# Designing a minibinder against a bacterial ATPase

Target, a bacterial ATPase: MAQKNYRVLLLGLVSISISTSAEVVDVATSGFFARNEVIINAPPEKVYSALLQVGSWWDPEHTYSGDAANMSIAATPGGCFCEVMKDGGSIQHMEVIYLQPGVTLRMAGGLGPLQQDGVAGSLTWGMAADGPATKVTQTYSVGGYRQGGFVEMAPLVDQVLNTQLQRLHRFIETGTP

Starting binder: QSLLELMNPEQRELWERILRKQLRRIQRMKYELERLPGDPGAAELRDEYEFAKRAFRSTLRAFREAVRRAQ

Modelled complex:
């Protein structure tokens, strides 16, 4: 049996792609893992500074307030990735759990919509110099319990995260996300 | 590239199921809110409802464009 035919048959419901930049979603009963990568034409310290300016590039369609400018990241362990809402409410999307300027930002949490589920998540932005540019690796590892599982949630979350990575990329290179 | 940009028949069916489930959830939230007009205790449900509508419109727009490009 040809190995590619066997893999296609076994992974028919999972994204099967020759892409080197986005996917692979490992989906299990207990969680999922997503990875996205880009090369950004800026040095790592500039990428890191832009990453922290979340209100300038995050997709406003994936906010509670409708306006990404209401979002912020406090760059310290225990710092909030938070959004302020119009009625005086607020929500923590994630909590900063590790950072090394120009190298790594890691945040824990369920990205808002998963907060009501019994899940934990670890979102990591890694930055590695690639000559004058930066290779950015975005990973999200989610585990726990969700009624209905993760088969349909995983590709939705991956798409949202990939959209955010692409917006960060455009923001850094052009000033407009 | 996003999964929506690589639309084959299996991906189209998966995303159609995802979108239908999101729409049903939005409709349930709408129904619940209509039974609680102005109730401060429903603030979280209102926030989730507005988020879900916004996110659904964004995903649906992307899905329709991907389907159009694939045909």

All structures and effects on binding described here come from prediction and have not been measured.

## Contacts of the two helices

Step 1. In binder helix 2, E44 hydrogen-bonds to target Q116, while F51 packs against target H62, T63, Y64 and P113. What does E44->Y/F51->T do?

Prediction: The pair is computed to be strongly unfavorable, with no reliable binding pose. Losing the aromatic ring may matter, but the mutations are not separated.

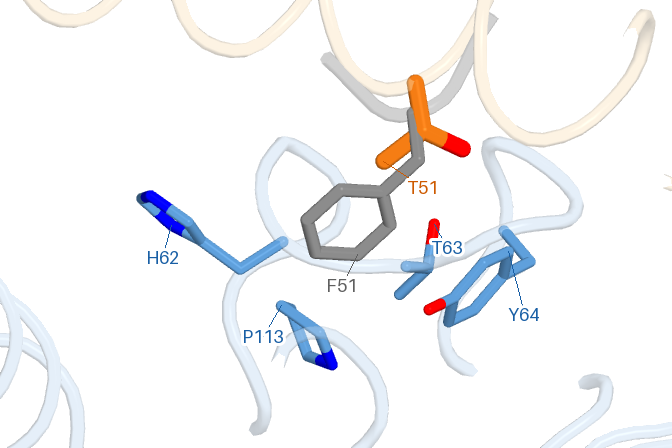
F51->T overlaid on the parent's pose near target H62, T63, Y64 and P113, with the old side chain gray, the new one orange and target residues blue. Throughout, dashed lines are the polar contacts of just the one model drawn; some don't hold up in repeat predictions, and the text doesn't count them.

Step 2. Binder Q22 in helix 1 touches target L156. Binder R54 in helix 2 lies against target E61 and G66 and hydrogen-bonds to the T63 backbone. How does Q22->M/R54->W fare?

Prediction: It is computed to be strongly unfavorable, and its placement is uncertain. Tryptophan may fit the polar loop poorly, though either mutation could be responsible.

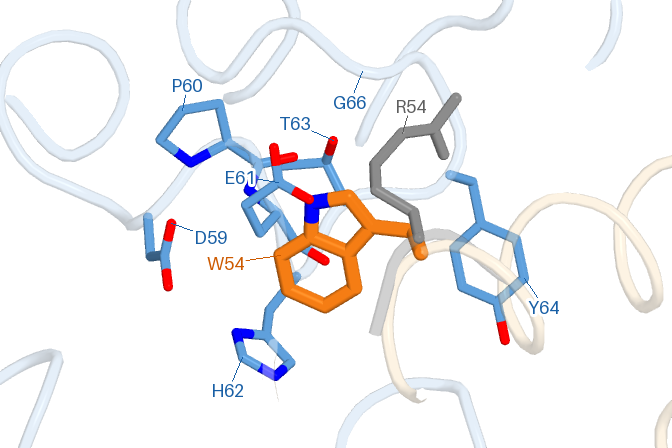
R54->W overlaid on the parent's pose beside target residues D59 through Y64 and G66.

Step 3. Binder I18 in helix 1 packs against target E152, P155 and L156. What follows from I18->T?

Prediction: The mutation is computed to be unfavorable. Threonine loses P155, suggesting that this site prefers a larger, nonpolar side chain.

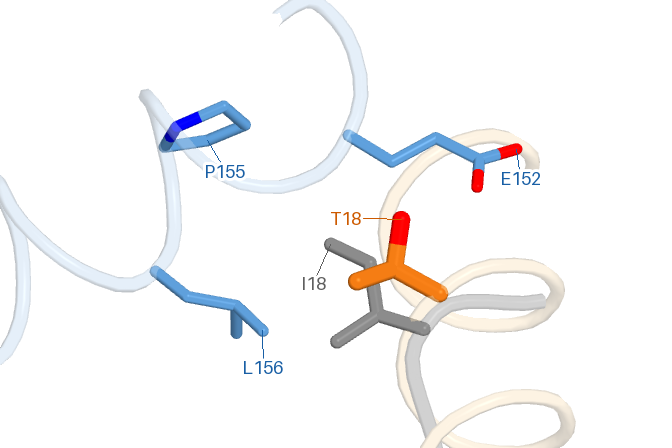
I18->T with target E152, P155 and L156.

Step 4. Binder E10 in helix 1 has no persistent target contact. What about E10->A?

Prediction: The effect is computed to be neutral. Alanine makes no lasting contact either, and the starting design remains the parent.

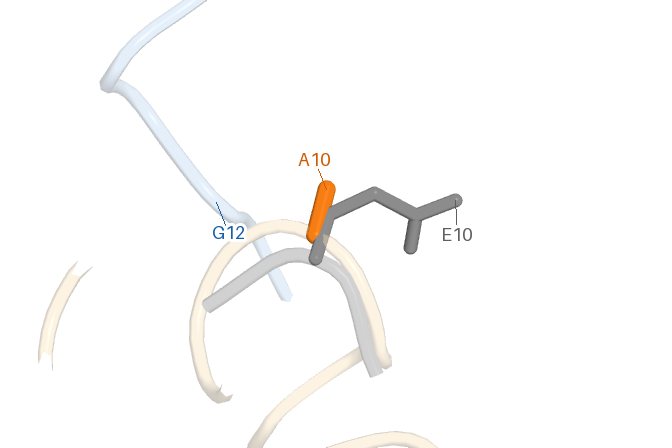
E10->A with target G12.

## Between the target's loops and helix

Step 5. Binder A55 in helix 2 grazes target E61 and H62. How does A55->L compare?

Prediction: It is computed to be favorable and becomes the parent. Leucine reaches target L156, probably filling a hydrophobic gap. Binder R57 also gains a salt bridge to target E61, binder S58 a hydrogen bond to target H62, and binder T59 contact with target L156.

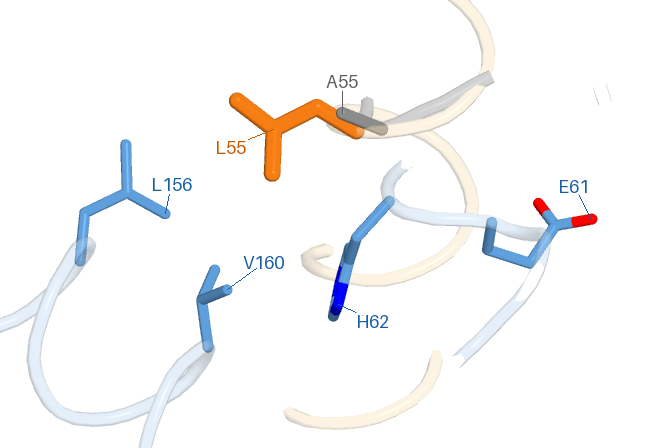
A55->L with target E61, H62, L156 and V160.

Step 6. Binder E5, in the N-terminal loop, has no stable contact, K21 forms a salt bridge with target E152, and D47 sits near the similarly charged target D87. What does E5->G/K21->H/D47->H do?

Prediction: Together they are computed to be favorable, and all carry forward. Binder G5 stays free, H21 hydrogen-bonds to target E152, and H47 packs against target M85 and D87, hydrogen-bonding to the latter. Relief of charge repulsion is plausible, although no mutation is isolated.

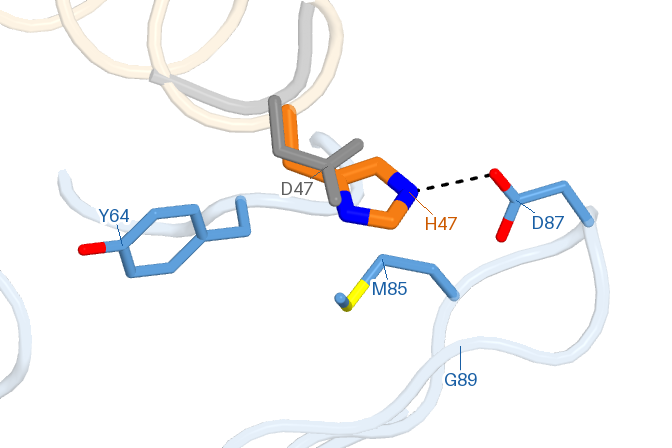
D47->H with target Y64, M85, D87 and G89.

Step 7. In this parent, binder Q22 and T59 only brush target L156. What is the effect of Q22->M/T59->I?

Prediction: The pair is computed to be favorable and is kept. Both residues pack against target L156, binder I59 also reaches target Q159, and binder L14 meets target P155. Nonpolar side chains likely cover the leucine better. This also points toward R54->W as the problem in step 2.

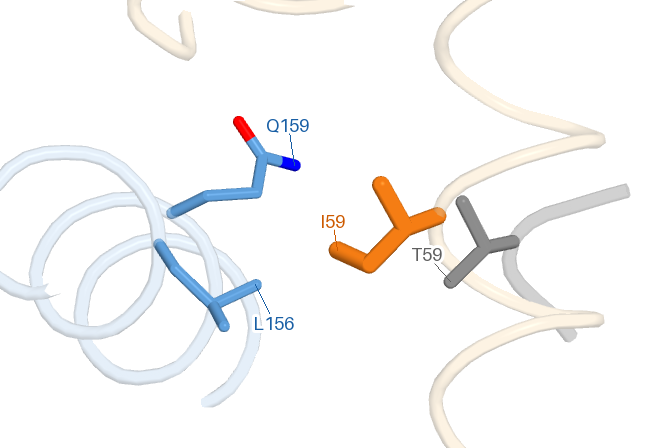
T59->I with target L156 and Q159.

## Charged and polar positions

Step 8. Binder R17 forms a salt bridge with target E152, and binder H47 contacts target M85 and D87. How does R17->E/H47->Q fare?

Prediction: This combination is computed to be unfavorable. Binder E17 puts negative charge beside target E152, while binder Q47 keeps M85 but loses D87. Either could contribute.

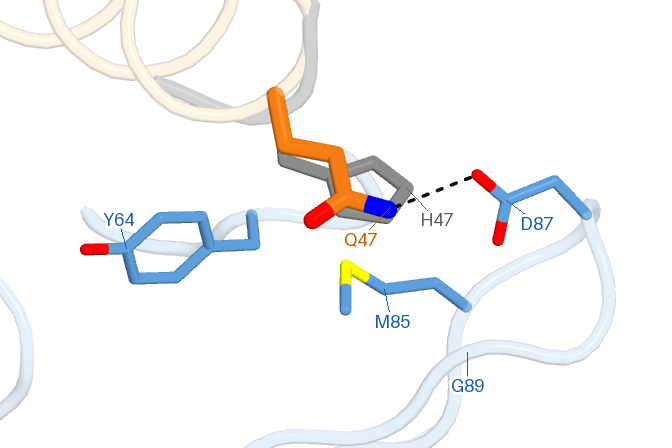
H47->Q with target Y64, M85, D87 and G89.

Step 9. Binder Q11 in helix 1 makes no consistent target contact. What happens with Q11->E?

Prediction: The mutation is computed to be neutral and is not kept. Glutamate likewise finds no steady partner, presumably leaving its charge in solvent.

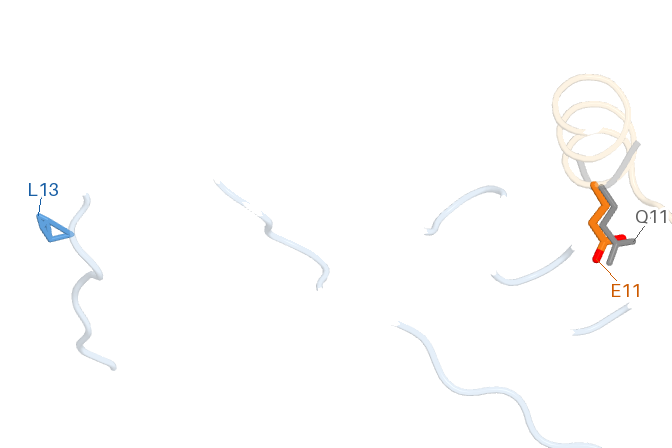
Q11->E with target L13.

## Packing along the interface

Step 10. Binder L55 packs against target H62 and L156, with a backbone hydrogen bond to target E61. Binder S58 touches target E61 and hydrogen-bonds to target H62. What does L55->F/S58->R do?

Prediction: The result is computed to be strongly unfavorable. Binder F55 adds target V160 but loses the backbone bond, and binder R58 forms salt bridges with target D59 and E61. Binder I18 gains target L156, while binder L14 and W15 lose target P155 and Q159, respectively. The added bulk may shift the binder, though the contacts alone do not explain so large a setback.

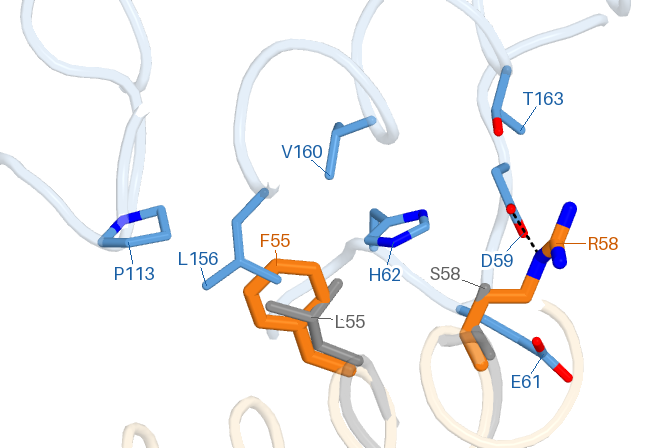
L55->F/S58->R with target D59, E61, H62, L156 and V160.

Step 11. Binder S2 in the loop skims target Q159 and N162, and binder W15 rests on target P155, L156 and Q159. How does S2->L/W15->A compare?

Prediction: It is computed to be unfavorable. Binder L2 packs against target Q159, but A15 has no lasting contact and binder L14 loses target P155. Removing the broad indole ring is the likelier cause.

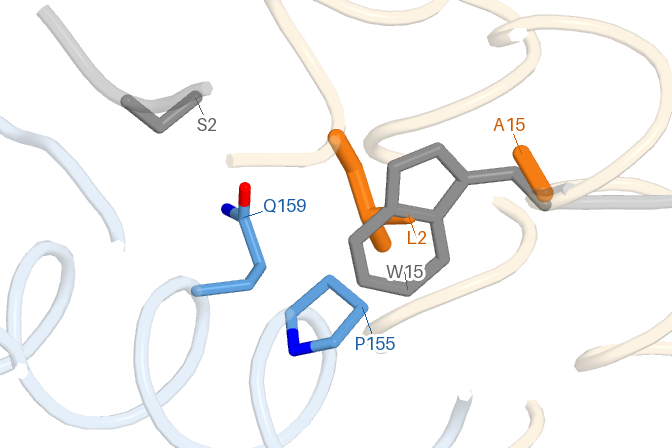
S2->L/W15->A near target P155 and Q159, with the old binder overlaid on the new pose.

Step 12. Binder R54 lies against target E61 and G66, now hydrogen-bonding to the Y64 backbone. What about R54->Y?

Prediction: This mutation alone is computed to be strongly unfavorable, leaving no dependable pose. With step 2, it suggests that rigid rings cannot replace a flexible, positive hydrogen-bond donor beside this acidic loop.

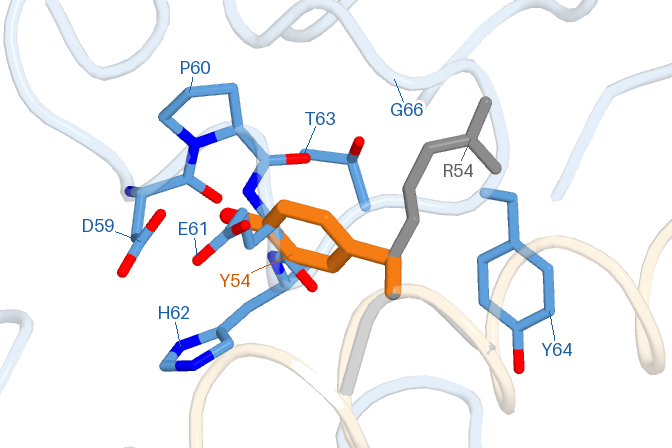
R54->Y overlaid on the parent's pose beside target residues D59 through Y64 and G66.

Step 13. Binder F51 still covers target H62, T63, Y64 and P113. What follows from F51->I?

Prediction: The change is computed to be unfavorable. Isoleucine retains only T63 and Y64, and binder L14 loses target P155. A shorter, branched side chain apparently cannot span this patch, which also fits step 1.

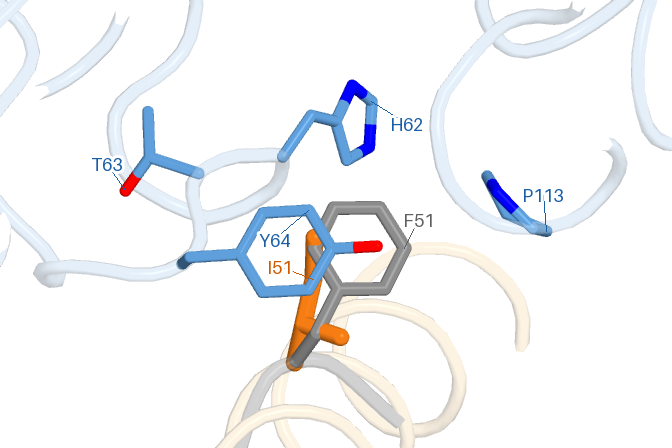
F51->I with target H62, T63, Y64 and P113.

## The edges of the interface

Step 14. Binder L4 in the loop and A62 in helix 2 both lightly touch target Q159. What does L4->D/A62->M do?

Prediction: The pair is computed to be favorable and becomes the parent. Binder D4 hydrogen-bonds to target Q159 and N162, while binder M62 packs against target Q159 and T163. A carboxylate suits these amides and methionine adds reach, so both may help.

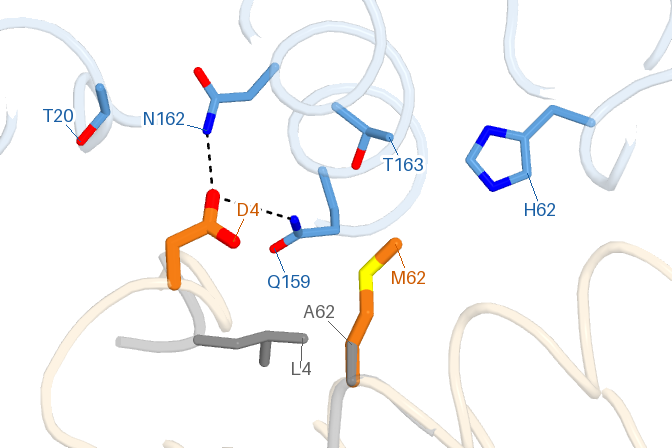
L4->D/A62->M near target Q159, N162 and T163, with the old binder overlaid on the new pose.

Step 15. Binder E48 in helix 2 packs against and hydrogen-bonds to target Y64. How does E48->S fare?

Prediction: It is computed to be neutral, so E48 stays. Serine hardly reaches target Y64, and binder L55 and R57 lose their bonds to target E61. Why these losses cost so little is unclear.

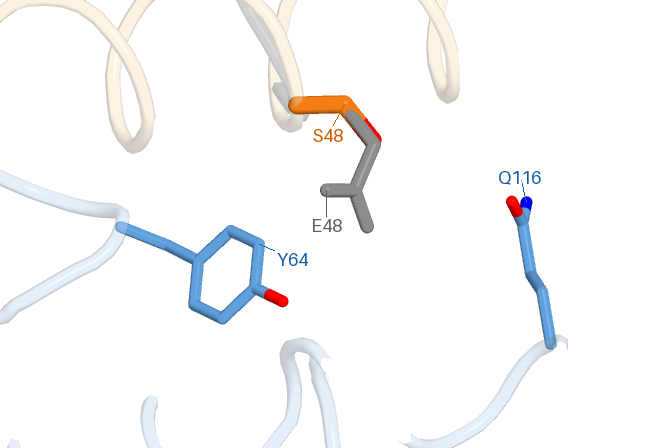
E48->S with target Y64 and Q116.

## What the target wants

The best design comes from step 14 and is predicted to bind far more favorably than the start. It carries L4->D/E5->G/K21->H/Q22->M/D47->H/A55->L/T59->I/A62->M.

Final binder: QSLDGLMNPEQRELWERILRHMLRRIQRMKYELERLPGDPGAAELRHEYEFAKRLFRSILRMFREAVRRAQ

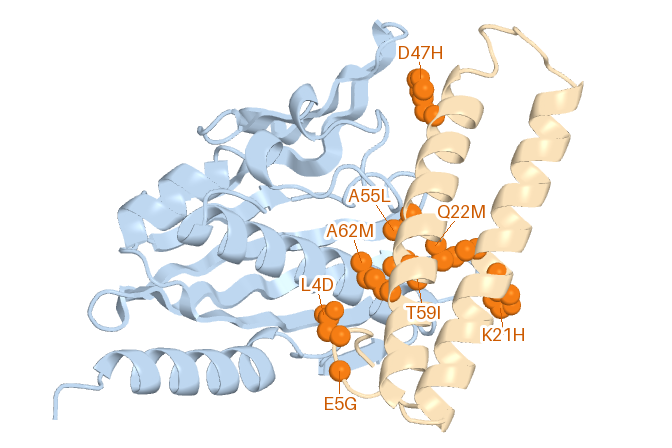
The final complex, with the target pale blue, the binder pale orange and side chains that differ from the start as orange spheres.

The predictions favor nonpolar cover for the target helix around P155 and L156, supplied by binder W15, I18, M22, L55 and I59. At the target loop spanning E61 to G66, they favor aromatic binder F51 and flexible, positive R54.

Around this core, they favor hydrogen-bond donors or positive charge at binder 17, 21 and 47, facing target E152 and D87. Binder D4 and M62 are jointly favored near target Q159. Binder positions 10, 11 and 48 appear tolerant of the substitutions tried.

The predictions argue against rings at binder 54, smaller side chains at 15, 18 or 51, enlarging 55 and 58 together, and acidic residues facing the target's carboxylates. Advice drawn from combined mutations is less certain than that from single ones.